# Shaping a minibinder against a DUF3168 protein

The target is a DUF3168 domain-containing protein from Roseobacteraceae, and the binder is a 69-residue minibinder.

Target sequence: MLVAPLKTRLEGRVQELQGRLFTASDFMAVMESNVVPAGGVNGYLIPAGVTGVPTRGTGAISGFFTQEVRHGVSLVVLLRNVDRHGKRALDELDTFSADITAAVCGWAPDGVVGVFELQRAGVIETRHRGVLAYQFQFFITDQLRITP

Starting binder: QRYRRLTRREKERIVRRVQRAFRNFFGIDVEYDPDNLPDDVPVDDLPAYLFILLFNLGMEQVEQAALQQ

Predicted structure:
């Protein structure tokens, strides 16, 4: 379970996210209500599954099976009162994005061999005026070991 | 029971639920085949996870539309 250490890391390193990181179920409640929560920043950490990386010849080794796996966690941030037309607003979005990636990428929570990496990030405008949804797809690689 | 095999009808219901919420919030229609719902995500997390999948597809649709202009 990687959500809790990621939450702690982000809240400790990105001031705008302190006390503003919520759960996947909170995210769905927001989406289904179609009502944007109060506050300028609301983030949601959503487990995004485990993906196997194809092995190259290790699967036939007698005695055990080792496979690289990726654990995904997405951060979705709802940013209220953002105007993409102003230079200051664009600089603030770039800074916010850079702070998030700097906090997470290259960092390993305790007990994990790999480090977090960014798979992709992107933004979609919402139907709510002045509200953007910014998503960061993070993953961290680990080893799956299975003895036959 | 965090993992449970879903019937086809249950999968269809989850997809329609999330697609409706996505359309209402973003104004974008994104198609998703219920047969593609993953079996390796806890049932309670499926709606939010599917929302992430739709977000990725939605970003691609917006990007493709921009390239055609």
């Amino acid at each position: 379970m990687l959500v809790a250490p990621l939450k702690t890391r982000l809240e400790g390193r990105v001031q705008e996210l302190q006390g503003r990181l919520f759960t996947a179920s909170d995210f769905m409640a927001v989406m289904e209500s179609n009502v944007v929560p109060a506050g300028g920043v609301n983030g949601y950490l959503i487990p995004a599954g485990v993906t196997g990386v194809p092995t190259r010849g290790t699967g036939a080794i007698s005695g055990f099976f080792t496979q690289e796996v990726r654990h995904g966690v997405s951060l979705v941030v709802l940013l209220r009162n953002v105007d993409r037309h102003g230079k200051r607003a664009l600089d603030e979005l770039d800074t916010f994005s850079a702070d998030i990636t700097a906090a997470v990428c290259g960092w390993a929570p305790d007990g994990v061999v790999g480090v977090f990496e960014l798979q992709r990030a992107g933004v979609i405008e919402t139907r709510h005026r002045g509200v953007l949804a910014y998503q960061f797809q993070f993953f961290i690689t680990d080893q799956l070991r299975i003895t036959p | 029971q965090r993992y449970r095999r879903l019937t086809r009808r249950e999968k269809e219901r989850i997809v329609r639920r999330v697609q409706r919420a996505f359309r209402n919030f973003f104004g974008i229609d994104v198609e998703y085949d219920p047969d593609n719902l993953p079996d390796d995500v806890p049932v309670d997390d499926l709606p939010a996870y599917l929302f992430i999948l739709l977000f990725n597809l939605g970003m691609e649709q917006v990007e493709q539309a921009a390239l055609q202009q």

The binder rests two helices on the target. On helix 1, Arg17 forms a salt bridge with target Glu32, while Phe25 and Phe26 lie against the target's 124–128 loop. On helix 2, Phe51 meets the target helix carrying Phe27, Met28 and Met31, and Ile52, Phe55 and Asn56 reach the strands around target Gln135.

All structures and binding effects here come from computation, and none from laboratory measurement. Each variant swaps binder residues in the best design so far, the parent sequence, and is compared with it.

## 1. R17W/F25N/G27Q/F51Y

Arg17 pairs with target Glu32, Phe25 and Phe51 flank target Met31, and Gly27 grazes target Arg127. True or false: these swaps make a weaker binder.

Prediction: True, much weaker. No reliable pose emerges. Losing a salt bridge and a well-packed ring together is a plausible cause.

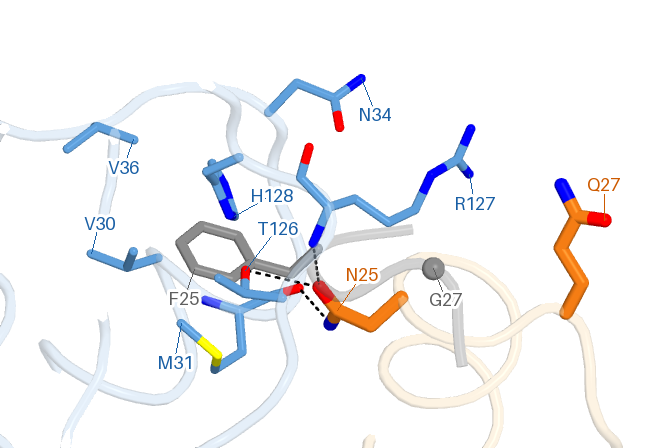
F25N and G27Q near target Met31, Thr126 and Arg127, with old side chains gray, new ones orange and target residues blue. In every panel, a dashed line is a polar contact in that particular model; the description keeps to bonds found in a majority of the models.

## 2. F55Y/N56R

Phe55 lies against target Ile124, Ala133 and Gln135, and Asn56 hydrogen-bonds to that glutamine. After F55Y/N56R, how well does the binder bind?

Prediction: Probably better, and this becomes the parent sequence. The binder shifts. Tyr55 meets target Phe27 and Ile46 and takes over the hydrogen bond to Gln135, while Arg56 only brushes target Thr51. Binder Asn24 gains a hydrogen bond to the backbone of target Glu32. Tyrosine may suit a spot that mixes greasy and polar groups, though neither swap is tested alone.

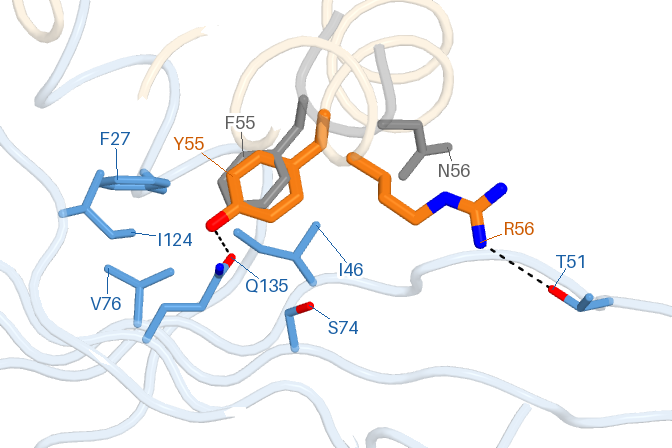
F55Y and N56R near target Phe27, Ile46, Thr51 and Gln135, with the old binder laid onto the new pose.

## 3. R23Y/F26W/Y55N/E63M

Arg23 makes a backbone hydrogen bond to target Arg127, and Phe26 touches target Phe27, Met31, Ile124 and Thr126. Tyr55 bonds to target Gln135, and Glu63 pairs with target Arg120. Is the effect on affinity positive, negative or null?

Prediction: Strongly negative. Tyr23, Trp26 and Met63 all add packing, but the salt bridge goes and Asn55 keeps only target Ile46. The extra bulk apparently cannot make up for those losses.

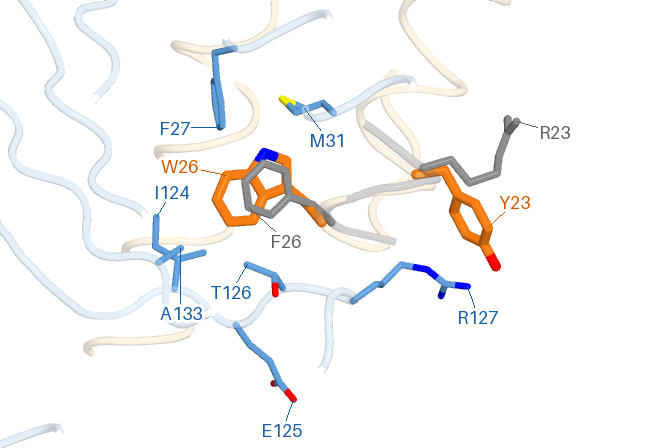
F26W and R23Y near target Met31, Ile124, Thr126 and Arg127.

## 4. R17N/F26H/R56W/E63D

Arg17 and Glu63 form salt bridges with target Glu32 and Arg120. Phe26 sits between target Met31 and Ile124, and Arg56 skims target Thr51. Following these swaps, how does the binder compare with the parent sequence?

Prediction: It binds far worse, with no dependable pose. Shorter side chains may break both salt bridges, and histidine is rather polar for the greasy site at 26.

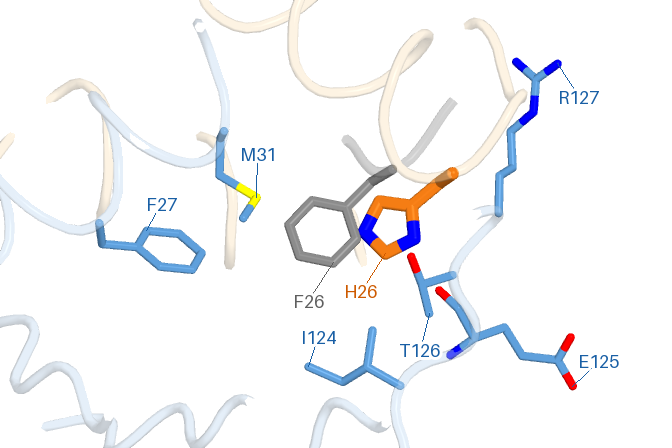
F26H near target Phe27, Met31, Ile124 and Thr126.

## 5. I28L/V41I/I52L

Loop residues Ile28 and Val41 have no lasting target contact, while Ile52 touches target Ala24 and Pro47. How would binding shift with I28L/V41I/I52L?

Prediction: It would probably strengthen, and all three swaps are carried forward. Leu52 keeps target Pro47, the loop residues stay off the target, and binder Met59 gains target Gln135. The contacts do not explain the gain. Leucine favors helices more than isoleucine does, which may help at 52.

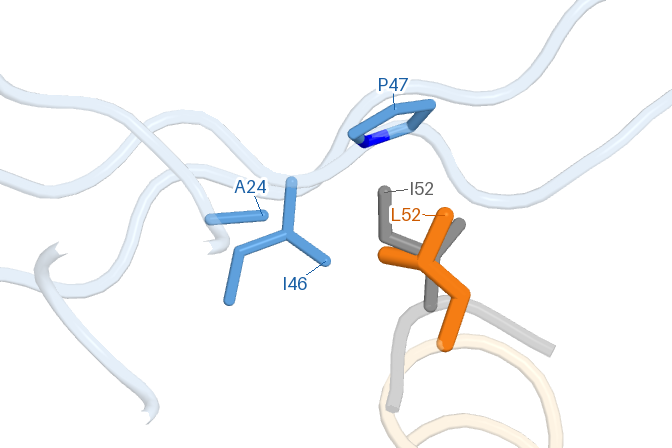
I52L near target Ala24, Ile46 and Pro47.

## 6. V18Y/A21M/F25W/P47F

Val18 and Pro47 graze target Met28, and Ala21 touches target Met31 and Glu32. Phe25 nestles among target Phe27, Met31, Leu78, Thr126 and His128. True or false: these swaps weaken binding.

Prediction: True, by a wide margin. Tyr18, Met21 and Phe47 all press on target Met28, and Trp25 leaves target Phe27 and Leu78. The binder moves and loses Asn24's hydrogen bond, which suggests crowding along the target helix.

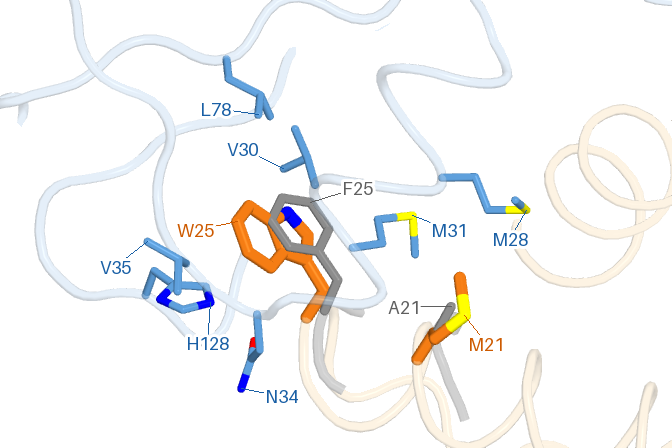
F25W and A21M near target Met28, Met31, Asn34 and His128.

## 7. F25V/M59E

Phe25 reaches target Leu78 and bonds backbone to backbone with target Arg127. Met59 rests on target Ile124 and Gln135. After F25V/M59E, how well does the binder bind?

Prediction: Probably about as well as before, so the parent sequence stays. In a shifted pose, Val25 keeps target Met31, Thr126 and the backbone bond. Glu59 pairs with target Arg120, and binder Asn24 gains backbone bonds to target Arg127 and His128. These polar gains may offset the lost packing.

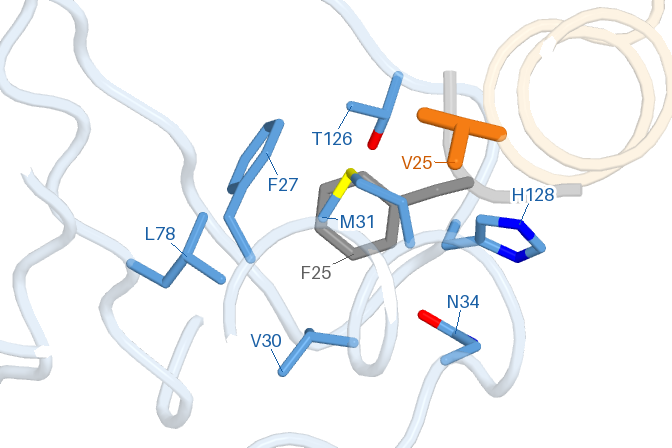
F25V near target Met31, Leu78, Thr126 and His128.

## 8. A21K/F25Y

Ala21 sits against target Met31 and Glu32, and Phe25 points toward target Leu78. Is the effect of A21K/F25Y on affinity positive, negative or null?

Prediction: Strongly negative, and the pose is uncertain. Lysine might have paired with target Glu32, but may be too long for this spot. Tyrosine may also push a hydroxyl into greasy surroundings.

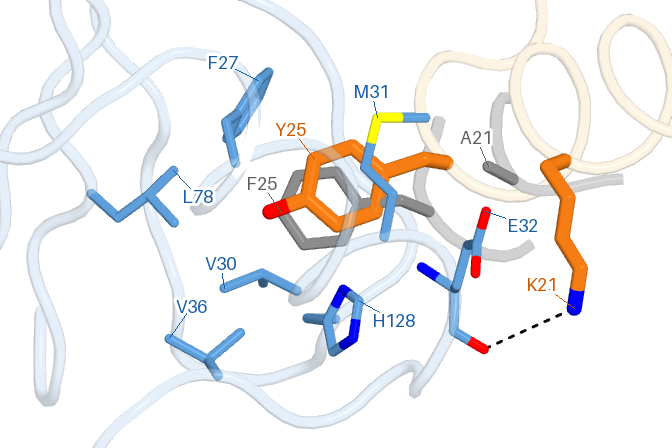
F25Y and A21K near target Met31, Glu32, Leu78 and His128.

## 9. F22L/R23L/P47S/E63S

Phe22 touches target Met31, Arg23 bonds to target Arg127, Pro47 grazes target Met28, and Glu63 leans on target Arg120. Following these swaps, how does the binder compare with the parent sequence?

Prediction: It binds much worse. Ser47 still skims target Met28, but Leu22, Leu23 and Ser63 lose steady contact. Several small losses probably add up.

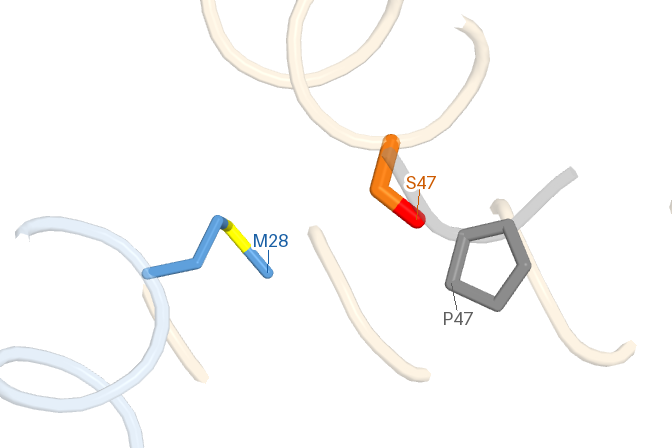
P47S beside target Met28.

## 10. Q1S/F25V/N36D

Gln1 and Asn36 make no steady target contact, while Phe25 is packed among target Phe27, Met31, Leu78 and His128. How would binding shift with Q1S/F25V/N36D?

Prediction: It would likely weaken. Ser1 and Asp36 stay off the target. Val25 again keeps target Met31, Thr126 and the backbone bond as the binder shifts. Compared with variant 7, this suggests that valine's effect depends on the accompanying swaps, perhaps on Glu59.

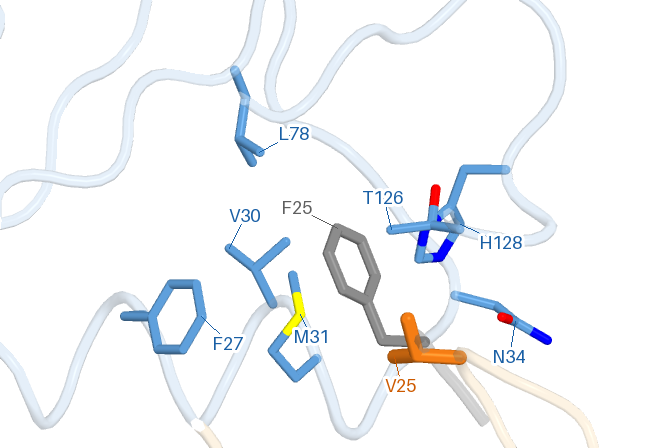
F25V near target Phe27, Met31, Leu78 and Thr126.

## 11. V18I/F51I/Y55F

Val18 brushes target Met28, and Phe51 covers target Ala24, Phe27, Met28 and Met31. Tyr55 touches target Ile46 and Val76 and bonds to Gln135. True or false: these swaps make a weaker binder.

Prediction: True, far weaker. Ile18 settles against target Met28, but Ile51 gives up target Ala24 and Phe55 cannot make the hydrogen bond. The flat ring at 51, the hydroxyl at 55, or both may matter.

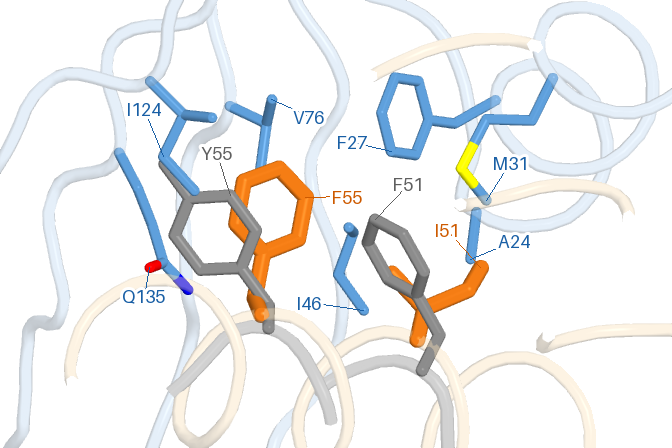
Y55F and F51I near target Ala24, Phe27, Met31 and Gln135, with the old binder laid onto the new pose.

## 12. M59E/V62A

Met59 lies on target Ile124 and Gln135, and Val62 has no regular target contact. After M59E/V62A, how well does the binder bind?

Prediction: Probably about as well as before, and the parent sequence is kept. The pose moves, Glu59 forms a salt bridge with target Arg120, and Ala62 stays clear. The charge pair seems an even trade for methionine's packing.

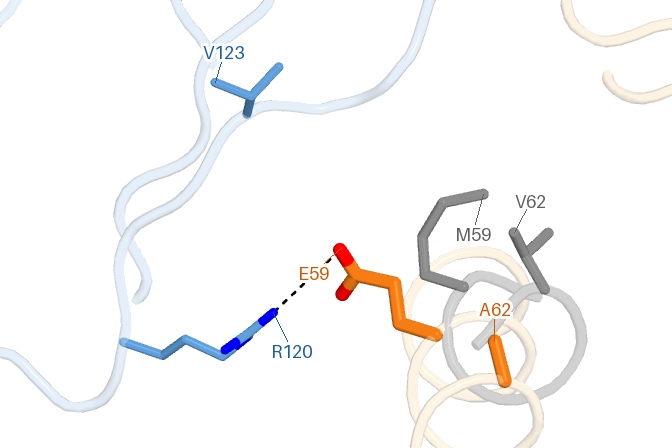
M59E and V62A near target Arg120 and Val123, with the old binder laid onto the new pose.

## 13. F22M/N24T/F25Y

Phe22 and Phe25 both touch target Met31, and Asn24 hydrogen-bonds to the backbone of target Glu32. Is the effect on affinity positive, negative or null?

Prediction: Strongly negative, with no trustworthy pose. Threonine may be too short to replace Asn24's bond, and Tyr25 again appears in a variant that fares poorly.

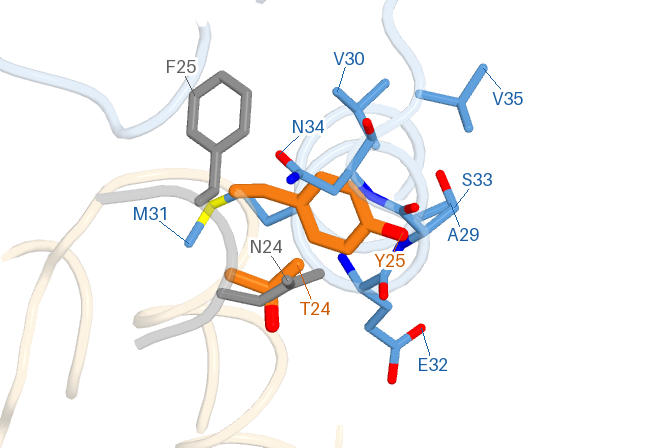
F25Y and N24T near target Met31, Glu32 and Asn34, with the variant laid onto the earlier design's pose.

## 14. R23M/Y55F/M59Q

Arg23 bonds to target Arg127, Tyr55 bonds to target Gln135, and Met59 touches target Ile124 and Gln135. Following these swaps, how does the binder compare with the parent sequence?

Prediction: It binds worse. Met23 only grazes target Arg127, and Gln59 keeps just target Ile124. As the binder shifts, Phe55 moves to target Ile124 and Ala133, where it sat in the starting design. The hydroxyl may help hold this ring in place.

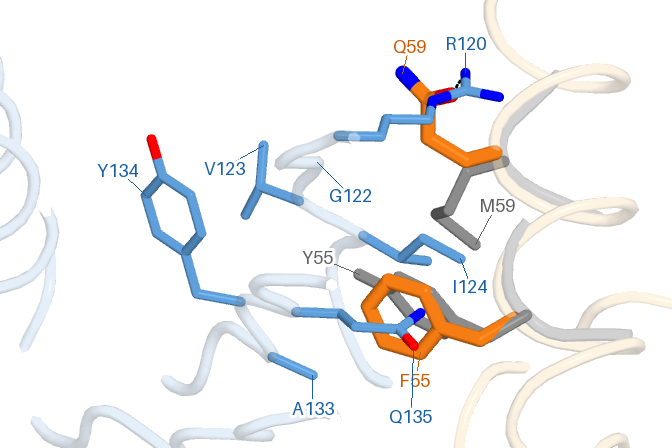
Y55F and M59Q near target Ile124, Ala133 and Gln135, with the old binder laid onto the new pose.

## 15. T7S/P38S/L52H/R56N

Thr7 and Pro38 have no steady target contact. Leu52 rests on target Pro47, and Arg56 brushes target Ala48. How would binding shift with these swaps?

Prediction: It would likely weaken sharply. The serines stay off the target, His52 keeps target Pro47, and Asn56 bonds to that proline's backbone. The contacts offer little explanation, though histidine may be too polar here.

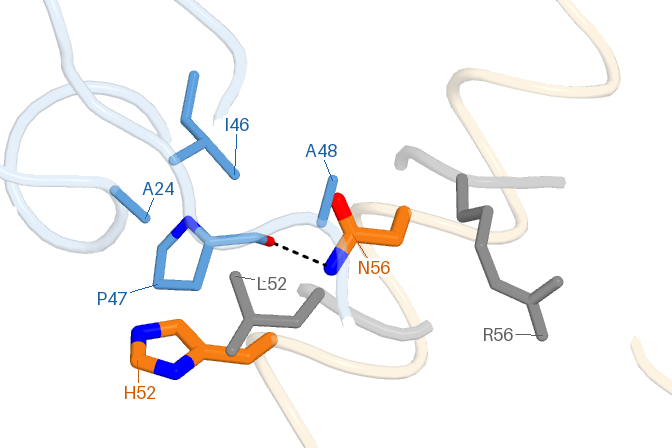
L52H and R56N near target Ala24, Ile46, Pro47 and Ala48.

## 16. N24S/F26A/L52E

Asn24 bonds to the backbone of target Glu32. Phe26 spans target Phe27, Met31, Ile124 and Thr126, and Leu52 touches target Pro47. True or false: these swaps weaken binding.

Prediction: True, and severely. Ser24 bonds to target Asn34 instead, Ala26 only skims the target loop, and Glu52 lies against target Ala24 and Pro47. An emptied hydrophobic site and a charge on nonpolar surface are both likely costs.

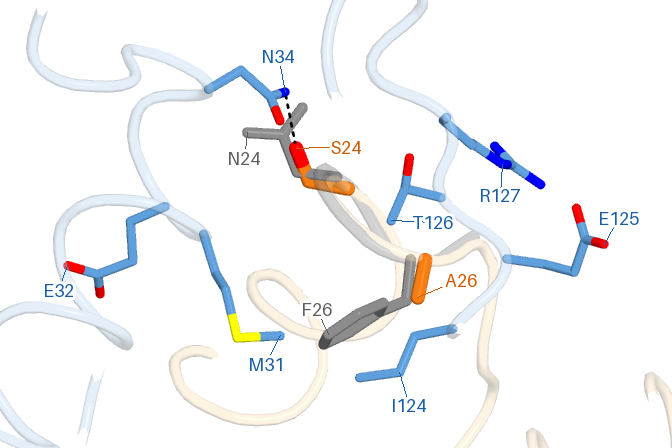
F26A and N24S near target Met31, Asn34, Ile124 and Thr126.

## 17. R17M/N24F/R56K

Arg17 and Asn24 hold target Glu32 by its side chain and backbone respectively, while Arg56 grazes target Ala48. After these swaps, how well does the binder bind?

Prediction: Probably far less well, and no clear pose forms. Methionine and phenylalanine cannot replace those polar links, which seems a likelier cause than the mild change to lysine.

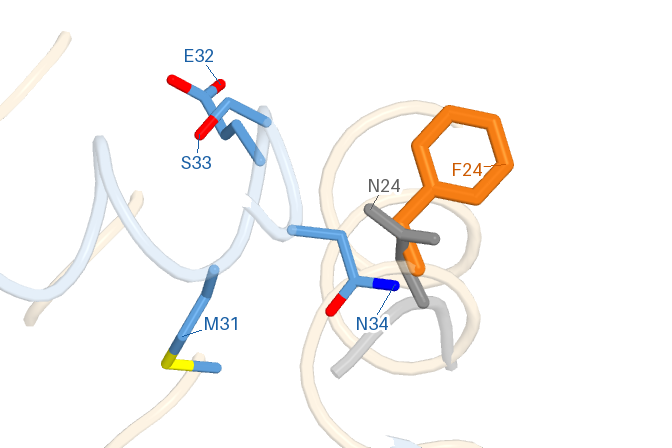
N24F near target Met31, Glu32 and Asn34, with the variant laid onto the earlier design's pose.

## 18. F25Y/L52F

Phe25 reaches target Leu78 and bonds to the backbone of target Arg127, and Leu52 sits on target Pro47. Is the effect of F25Y/L52F on affinity positive, negative or null?

Prediction: Strongly negative. The binder shifts, and Phe52 spreads over target Phe27, Ile46, Val76, Ile124 and Gln135. Tyr25 bonds to target Thr126 but loses Leu78 and the backbone bond to Arg127. The wider packing at 52 apparently does not compensate.

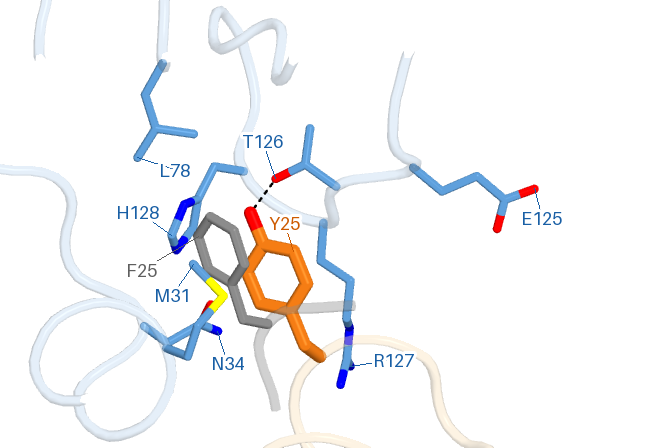
F25Y near target Met31, Leu78, Thr126 and Arg127.

## 19. F25V/V43P/M59E/V62A

Phe25 sits between target Met31 and the 124–128 loop, and Met59 touches target Ile124 and Gln135. Val43 and Val62 make no steady target contact. Following these swaps, how does the binder compare with the parent sequence?

Prediction: It binds better, and all four swaps are kept. Val25 retains target Met31, Thr126 and the backbone bond, Glu59 only brushes target Arg120, and Pro43 and Ala62 stay off the target. In the shifted pose, binder Ile41 meets target Pro47 and binder Asp44 makes a backbone bond to target Ser25. Proline may steady the start of helix 2, but it is never tested alone.

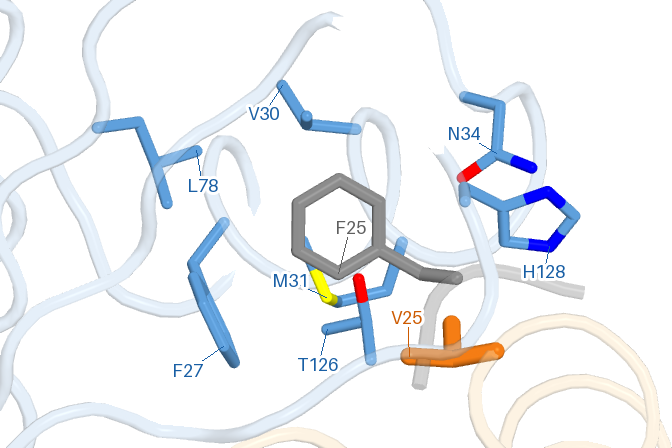
F25V near target Met31, Asn34, Leu78 and Thr126.

## What this target wants

Variant 19 is the best design overall. It is predicted to bind far better than the start, with a confidently modelled interface, and carries F25V/I28L/V41I/V43P/I52L/F55Y/N56R/M59E/V62A.

Final binder: QRYRRLTRREKERIVRRVQRAFRNVFGLDVEYDPDNLPDDIPPDDLPAYLFLLLYRLGEEQAEQAALQQ

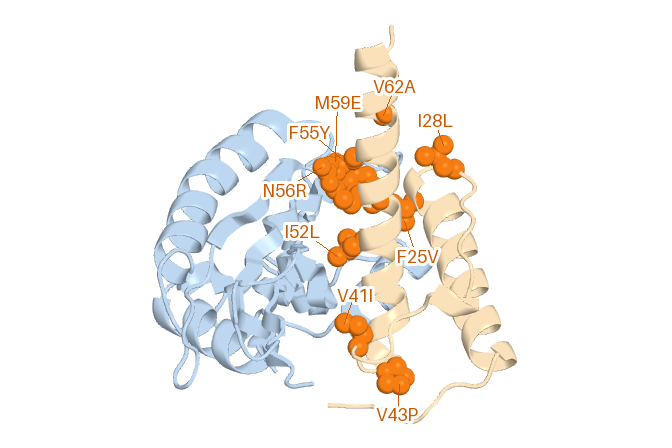
The final complex, with the target pale blue, the binder pale orange and side chains that differ from the start as orange spheres.

Every variant combines swaps, so these preferences are inferences. On binder helix 1, the predictions favor Arg17 for its salt bridge to target Glu32, and Asn24 for hydrogen bonds to the target helix and loop. They favor Phe26 against target Ile124 and Thr126. Position 25 bonds to the backbone of target Arg127 and takes phenylalanine or, with suitable accompanying swaps, valine.

On helix 2, the predictions favor Phe51 against target Phe27, Met28 and Met31, and Leu52, which ends up on target Phe27, Ile46 and Val76. They also favor Tyr55, which finishes against target Ile124 with a hydrogen bond to the backbone of target Glu125. Position 59 tolerates methionine or glutamate. Arg56 ends up near the like-charged target Arg120, so its own value is uncertain.

The predictions disfavor variants with tyrosine, tryptophan or asparagine at 25, larger residues at 21, or histidine, glutamate or phenylalanine at 52. The same goes for those replacing Arg17, Arg23, Asn24, Phe26, Phe51, Tyr55 or Glu63. Overall, they favor well-fitted hydrophobic side chains bordered by polar links over added bulk.